Researcher: What is the target, and what are we starting from?

Modeller: It is a DUF3013 family protein from Agrilactobacillus, and the chain shown may be just one domain of it. The starting design is an 89-residue minibinder with a strand-rich first half and two helices after it.

Target sequence: MKAQTFDDYLFQGIQKLDFDGNIELNWDKEAHVFELNFTIQVENAQHTALEWETDGTTEPLKDTDVVNYDDGVLFYDQTRINGQDYADDYLTILPFDGKKGISKAILNAFLANLQDVLNDGESDLMDFLDKDNTEEIFVLKWNQPRFERYLAAQPEANNSLLPYPKY
Starting binder sequence: MSKLVGVFEYSGPDGYLYIEARREGDEILVKVILETSSGSKELRAKVKSNAEKRSVLFFVLDEAKKLKDLTSQERRILKRELKDILFSE

The two are predicted to dock like this:
């Protein structure tokens, strides 16, 4: 059996999430990063009367029955880049060491917290789309304290490191 | 007289996306040009409420998925800039 890399472990964990939306894990080999990209999709219970003018005709805004919210997670090699430079563009960022990898404990806590973030996010997005909601934009929240609680609950055996894949 | 609030432009092998927003009073005039292999579309809308602005945001982000060569970083930039354009001030 080949030794498992952390992206294989992460990919298998993603497949076990209770989530109906799209999740993709992408490897940028040159930048030494992985991007986890996902879409939360909910029914839009509120339809705006917004219309587009196209070539002198008026048509309703397309896809008013469904709302898609895209977000992502950056896994970055802390020996190569400062992930904090990109933090505002992601739900959260997670460092790994390109030579040593990342622990099972961190990946397990990440997946557990992500499951809760996705569940909470679907509910929060639906509430946000309520016609009485005056908030400007919806922003998904990571919940760092909950992640830390999941991490602290990990058994000591899961402190073992999974390596970064060879390219 | 309208005031330019922002512009986003992408040009690549898979197509073209142009977004222009102008403020006119309490309205934002949004122009979107999308060109893909399946055709070209120019859309114009006036948005005032936050609900209308959110609808434009979600619509444009969904339409941008048709541009398959748009990178993840470019999609994040689009999302950030479009939010700033629609919800700034």
């Amino acid at each position: 059996m080949k030794a498992q890399t952390f992206d294989d472990y992460l990919f298998q964990g993603i497949q076990k999430l209770d989530f109906d939306g799209n999740i993709e894990l992408n490897w940028d080999k040159e930048a030494h990063v992985f991007e986890l990209n996902f879409t939360i999709q909910v029914e839009n219970a509120q339809h705006t009367a917004l219309e587009w003018e196209t070539d002198g005709t008026t048509e309703p805004l397309k896809d008013t029955d469904v709302v898609n919210y895209d977000d992502g997670v950056l896994f970055y090699d802390q020996t190569r880049i400062n992930g904090q430079d990109y933090a505002d563009d992601y739900l959260t960022i997670l460092p790994f060491d390109g030579k040593k990898g990342i622990s099972k404990a961190i990946l397990n806590a990440f997946l557990a917290n992500l499951q809760d973030v996705l569940n909470d996010g679907e509910s929060d997005l639906m509430d946000f789309l309520d016609k009485d909601n005056t908030e400007e934009i919806f922003v998904l929240k990571w919940n760092q304290p909950r992640f830390e609680r999941y991490l602290a609950a990990q058994p000591e055996a899961n402190n073992s490191l999974l390596p970064y894949p060879k390219y | 007289m309208s005031k330019l609030v922002g512009v986003f432009e992408y040009s690549g092998p898979d197509g073209y996306l142009y977004i222009e927003a102008r403020r006119e009073g309490d309205e934002i005039l949004v122009k979107v040009i999308l060109e893909t292999s399946s055709g070209s579309k120019e859309l114009r809308a006036k948005v005032k409420s936050n609900a209308e602005k959110r609808s434009v945001l979600f619509f444009v982000l969904d339409e941008a998925k048709k541009l398959k060569d748009l990178t993840s970083q470019e999609r994040r930039i689009l999302k950030r800039e479009l939010k700033d354009i629609l919800f700034s001030e």

Researcher: What does the site on the target look like?

Modeller: It mixes greasy and acidic surface. Target residues Leu50, Trp52, Leu61, Val67, Phe128 and Ile137 offer hydrophobic contact, while Glu53, Asp70, Asp71, Asp89, Glu135 and Glu136 bring negative charge. The binder lays strand 4 beside target residues 51 to 54 and sets both helices across the rest. Every structure here, and every verdict on binding, comes from a prediction model scoring the interface, not from an experiment.

Researcher: Round one is Val30Tyr, on binder strand 3. Does it bring about stronger binding than the parent's?

Modeller: No, binding is predicted to weaken. Val30 sits at the edge of the interface, with only slight contact to the target's Trp52. Tyr30 has no reliably placed contact at all. The larger, more polar side chain possibly finds no good place there. The parent stays as it is.

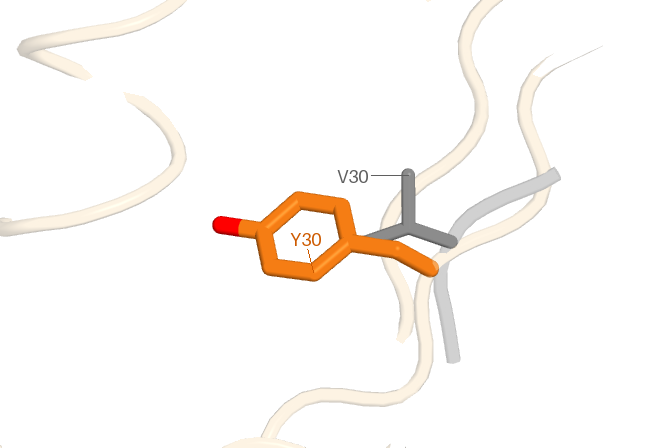
Close-up of Val30Tyr, with the old side chain in gray and the new one in orange; no target residue, which would be blue, is close enough to be drawn. Here and below, any dashes link polar atoms that lie close in one sampled model; the text goes by what most predictions agree on, which may be fewer bonds.

Researcher: Next is Lys83Glu, on helix 2, which reverses a charge. Keep or toss, binding-wise?

Modeller: Keep; the predicted gain is large. The direct contacts don't explain it, since Lys83 and Glu83 both rest against the target's Ile137. Elsewhere, Arg76 gains a hydrogen bond to the backbone of Asp89, but binder residues Val32, Asn50 and Lys79 each lose a contact. With acidic Glu136 nearby in the target sequence, simple charge matching would not have suggested this result. Glu83 joins the parent.

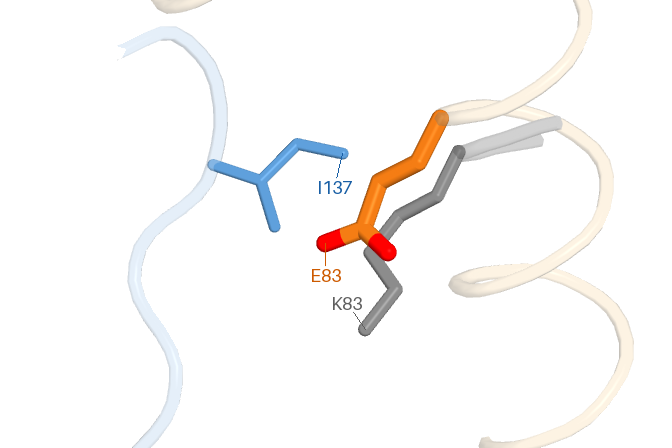
Close-up of Lys83Glu beside the target's Ile137.

Researcher: Assume Glu52Pro, near the start of helix 1, and Phe87Tyr, near the end of helix 2, are introduced together. Is binding predicted to drop?

Modeller: Yes, and by a large margin. In the parent, Glu52 lies against the target's Thr48 and Phe87 against Glu136. Neither replacement has a dependable position at the interface. Proline restricts the backbone and may disturb the helix, while tyrosine adds a polar hydroxyl to the ring. The round can't say which substitution does the harm. Both are dropped.

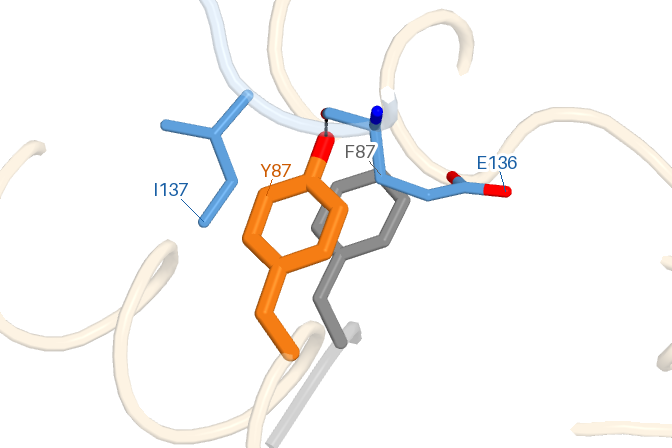
Close-up of Phe87Tyr, with the target's Glu136 and Ile137.

Researcher: What would you expect Arg44Phe, on strand 4, to do to the strength of binding, if anything?

Modeller: Probably nothing much. Arg44 pairs with the target's Glu53 backbone to backbone, and Phe44 keeps that hydrogen bond while its side chain also lies against Glu53. The shared contact belongs to the backbone, which may be why such a drastic side-chain change is tolerated. The parent keeps Arg44.

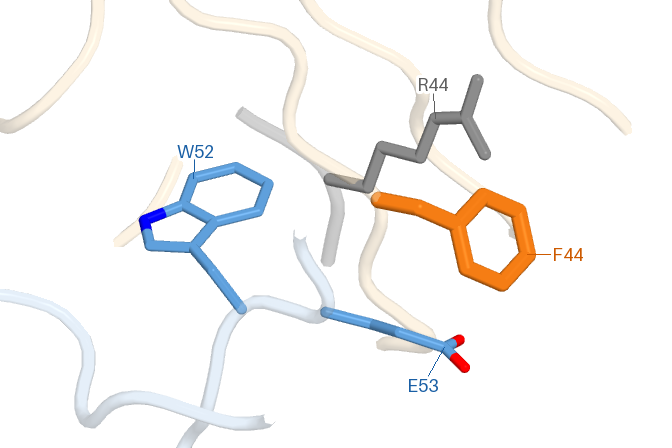
Close-up of Arg44Phe, with the target's Trp52 and Glu53.

Researcher: Back to helix 2, with Phe87Ile on its own. What is your best estimate: does it strengthen, weaken or preserve binding?

Modeller: It weakens it, by this estimate. Phe87 touches the target's Glu136; Ile87 touches Glu136 and Ile137, so the contact list shows no loss. Isoleucine is smaller and lacks the aromatic ring, and that may be what costs the design. Phe87 stays.

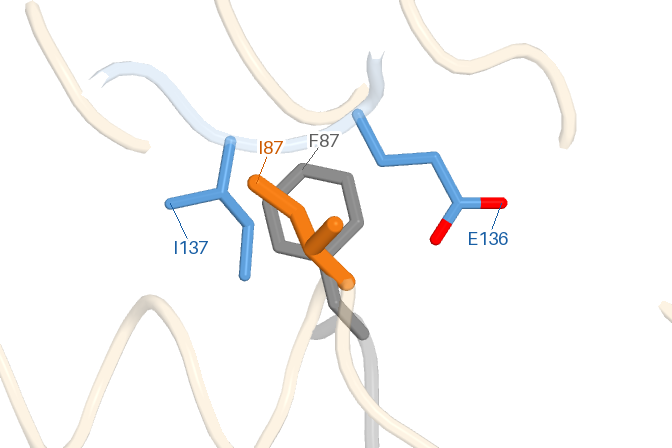
Close-up of Phe87Ile, with the target's Glu136 and Ile137.

Researcher: Now a pair on the strands, Val32Thr and Glu42Asp. Does it bring about stronger binding than the parent's?

Modeller: No; predicted binding is about level. Val32 makes only marginal contact with the target's Trp52, and Thr32 makes none that lasts. Asp42 keeps the same light touch on Glu53 and Thr54 that Glu42 has. Both changes are conservative in size and happen where little contact is at stake, which fits the result. Neither is carried forward.

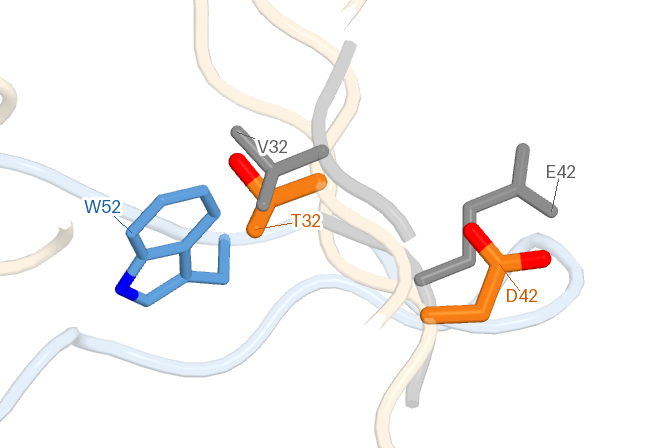
Close-up of Glu42Asp and Val32Thr, with the target's Trp52.

Researcher: Phe59Met, in the middle of helix 1: keep or toss?

Modeller: Either, since predicted binding is about the same. Phe59 lies against the target's Trp52 and Leu61, and Met59 reaches the same two residues. Methionine is also large and hydrophobic, so it plausibly does the same job. Arg76 loses its hydrogen bond to Asn37, with no visible penalty overall. The parent keeps Phe59.

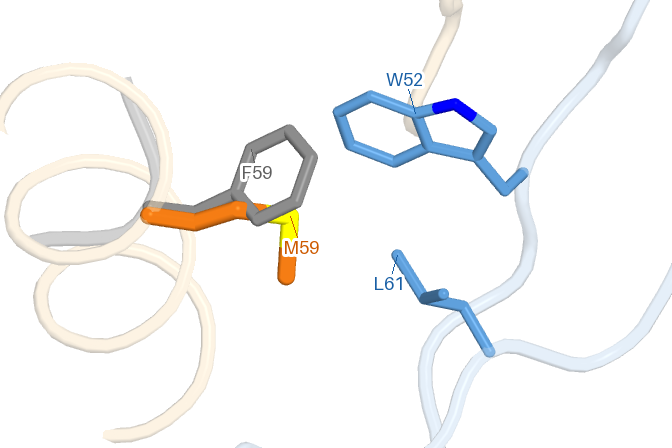
Close-up of Phe59Met, with the target's Trp52 and Leu61.

Researcher: Assume Ser72Leu and Arg76Lys, one turn apart on helix 2, are introduced together. Is binding predicted to drop?

Modeller: No, it's predicted to rise, and plainly. Ser72 hardly meets the target's Glu35 and Asn37, whereas Leu72 lies against Asn37, Asp70 and Asp71. Arg76 has a salt bridge with Glu35 and hydrogen bonds to Asn37 and the backbone of Asp89; Lys76 gives those up for a salt bridge with Asp71. Nearby, Arg75 gains a salt bridge with Asp70. The added contact around the acidic pair probably helps, but the two substitutions can't be credited separately. Both enter the parent.

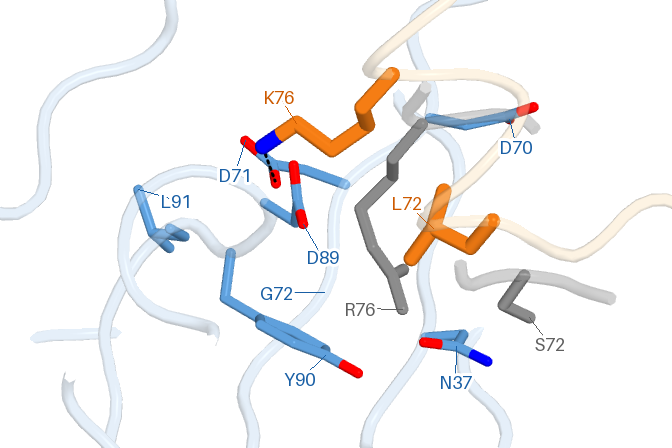
Close-up of Arg76Lys and Ser72Leu, with target residues including Asn37, Asp70, Asp71 and Asp89.

Researcher: What would you expect Ala51Lys with Val56Met, both on helix 1, to do to binding?

Modeller: Probably nothing of note. Lys51 touches the target's Gln46 and Thr48 as lightly as Ala51 does, and Met56 meets Trp52 just as Val56 does. One hydrophobic side chain replaces another at 56, and the longer side chain at 51 finds no new partner. The parent is unchanged.

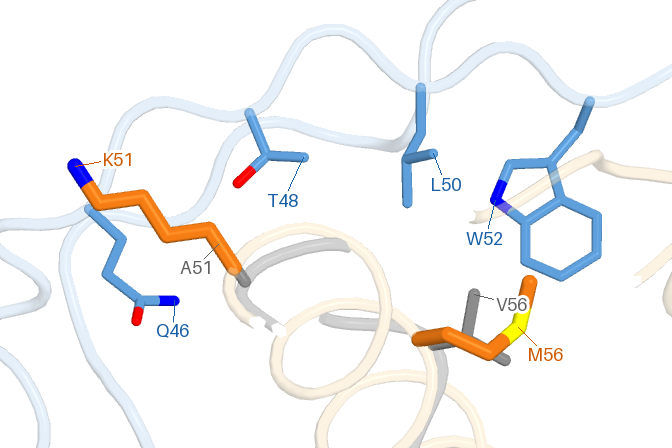
Close-up of Ala51Lys and Val56Met, with the target's Gln46, Thr48, Leu50 and Trp52.

Researcher: Phe58Met, next door to Phe59. Does it strengthen, weaken or preserve binding?

Modeller: It weakens it, by this estimate. Phe58 nestles among the target's Val67, Phe128 and Leu129; Met58 keeps Val67 and Leu129 but loses Phe128. Losing an aromatic side chain beside another aromatic residue is a likely part of the cost. Lys79 also loses its contact with Tyr69. Phe58 stays.

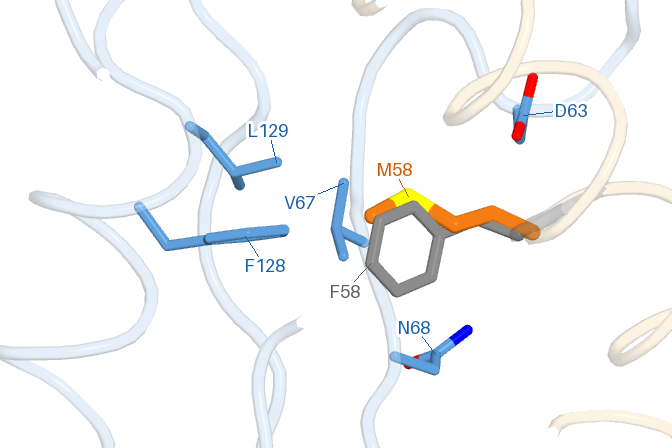
Close-up of Phe58Met, with target residues including Val67, Phe128 and Leu129.

Researcher: Arg54Lys, also on helix 1, keeps the positive charge. Does it bring about stronger binding than the parent's?

Modeller: Yes, plainly stronger binding is predicted. Arg54 hydrogen-bonds to the target's Gln46 and the backbone of Glu135, and lies against Phe128. Lys54 gives up Gln46, keeps the other two contacts and adds a hydrogen bond to the backbone of Phe128. That exchange may favor lysine, though strand 4 loses two contacts at the same time, so the explanation is incomplete. Lys54 joins the parent.

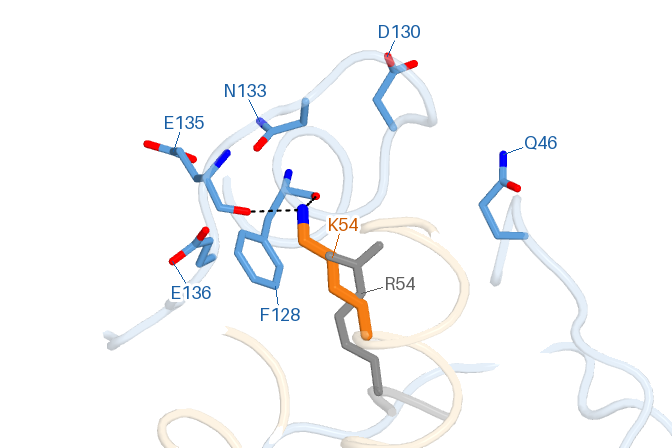
Close-up of Arg54Lys, with target residues including Gln46, Phe128 and Glu135.

Researcher: Glu42Arg, on strand 4, swaps a negative charge for a positive one near the target's Glu53. Keep or toss?

Modeller: Either; binding is predicted to be about the same. Glu42 shares a backbone-to-backbone hydrogen bond with Glu53 despite the like charges. Arg42 removes that clash of charge, and its backbone pairs with Thr54 instead. One backbone bond replaces another, and the side chain's charge seems to matter little here. Glu42 stays in the parent.

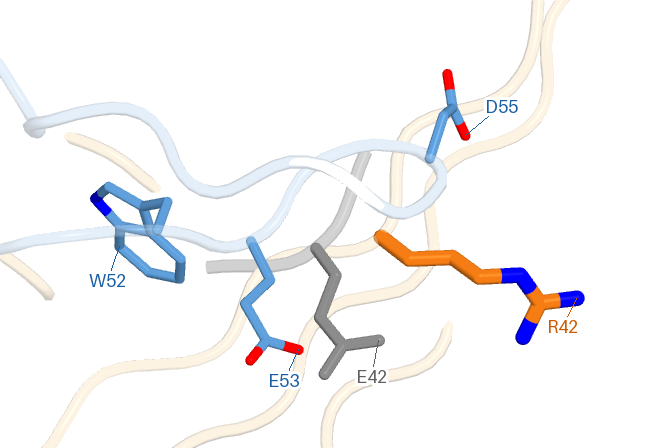
Close-up of Glu42Arg, with the target's Trp52, Glu53 and Asp55.

Researcher: Assume Ala51Leu is introduced on helix 1. Is binding predicted to drop?

Modeller: No, it's predicted to stay about level. Ala51 rests on the target's Gln46, and Leu51 does too while also reaching Lys131. Both partners are polar, so extra hydrophobic bulk probably earns little. The parent keeps Ala51.

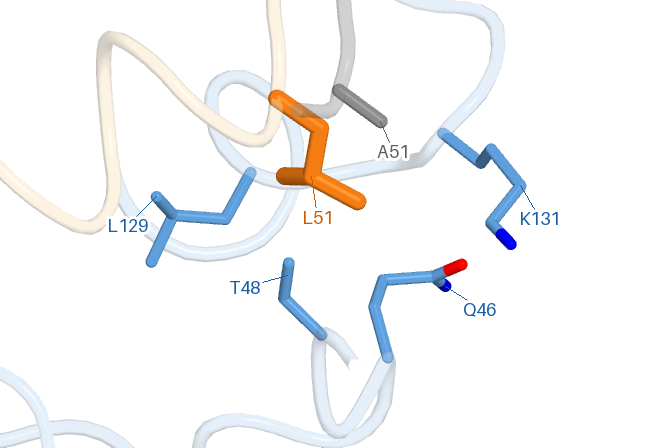
Close-up of Ala51Leu, with the target's Gln46, Thr48, Leu129 and Lys131.

Researcher: What would you expect from Ser55Pro together with Phe59Val, both on helix 1?

Modeller: Probably weaker binding. Ser55 hydrogen-bonds to the target's Thr48; Pro55 loses that and touches Leu50 instead. Phe59 covers Trp52 and Leu61, while the smaller Val59 reaches only Trp52. Either loss could matter, and the round doesn't separate them. New contacts from Arg44, Ala45 and Lys54 don't make up the difference. Both substitutions are dropped.

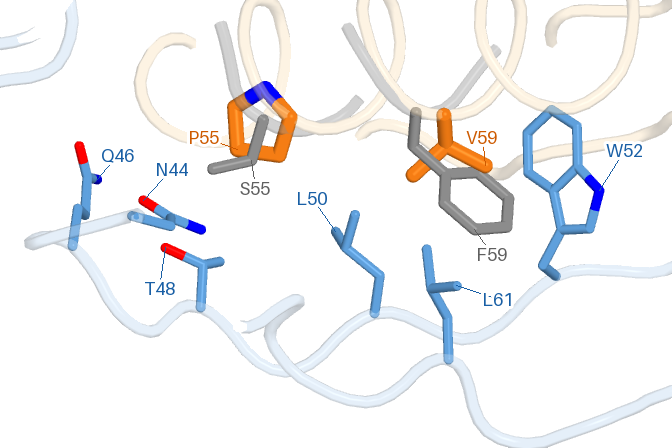
Close-up of Phe59Val and Ser55Pro, with target residues including Thr48, Leu50, Trp52 and Leu61.

Researcher: And Leu43Met on strand 4 with Glu63Phe on helix 1: strengthen, weaken or preserve?

Modeller: They roughly preserve it, by this estimate. Met43 lies against the target's Trp52 as Leu43 does, one hydrophobic side chain for another. Glu63 also touches Trp52, but Phe63 has no stable contact with the target. New contacts from Lys54 and Phe58 may offset that loss. The parent stays as it is.

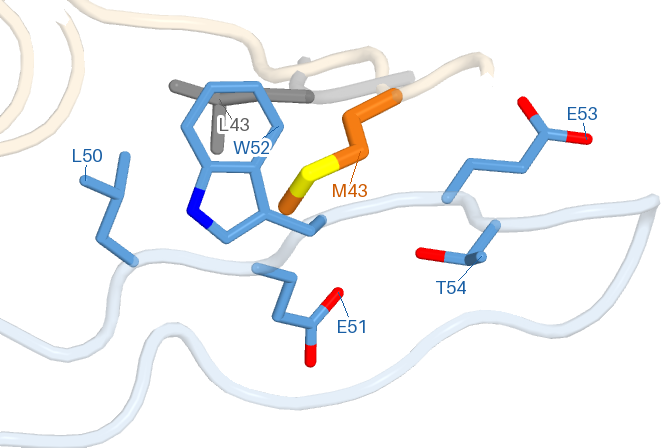
Close-up of Leu43Met, with the target's Trp52 and neighbors from Leu50 to Thr54.

Researcher: Which design is the overall best, then?

Modeller: The parent left after that round, which carries Lys83Glu, Ser72Leu, Arg76Lys and Arg54Lys. Its predicted binding is far stronger than the starting design's.

Final binder sequence: MSKLVGVFEYSGPDGYLYIEARREGDEILVKVILETSSGSKELRAKVKSNAEKKSVLFFVLDEAKKLKDLTLQERKILKRELEDILFSE

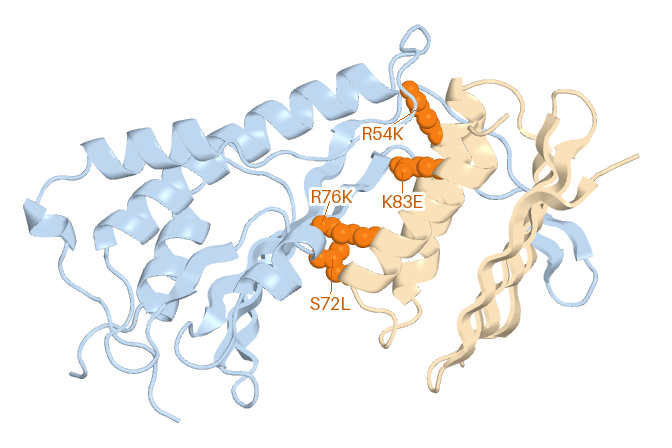
The whole final complex, target in pale blue and binder in pale orange, with the side chains that differ from the start as orange spheres.

Researcher: What does this target want from a binder?

Modeller: The predictions favor large hydrophobic side chains on the helices. Phenylalanine is preferred at 58, against the target's Val67, Phe128 and Leu129, and at 87, beside Glu136. Position 59 accepts phenylalanine or methionine over Trp52 and Leu61; valine there is doubtful, having been tried only alongside Ser55Pro.

Positive charge suits the acidic stretch: in the final model, Lys65 and Arg75 pair with Asp70, and Lys76 with Asp71. Leucine at 72 and lysine at 76 are favored as a pair. Lysine beats arginine at 54, and glutamate beats lysine at 83, for reasons the contacts leave unclear.

Researcher: And what is flexible, or best avoided?

Modeller: Strand 4 contributes backbone pairing and tolerates several side chains at 42 and 44; position 51 is similarly forgiving. The predictions speak against tyrosine at 30, methionine at 58 and isoleucine at 87. Proline at 52 or 55 looks risky, though each was tried only with a second substitution.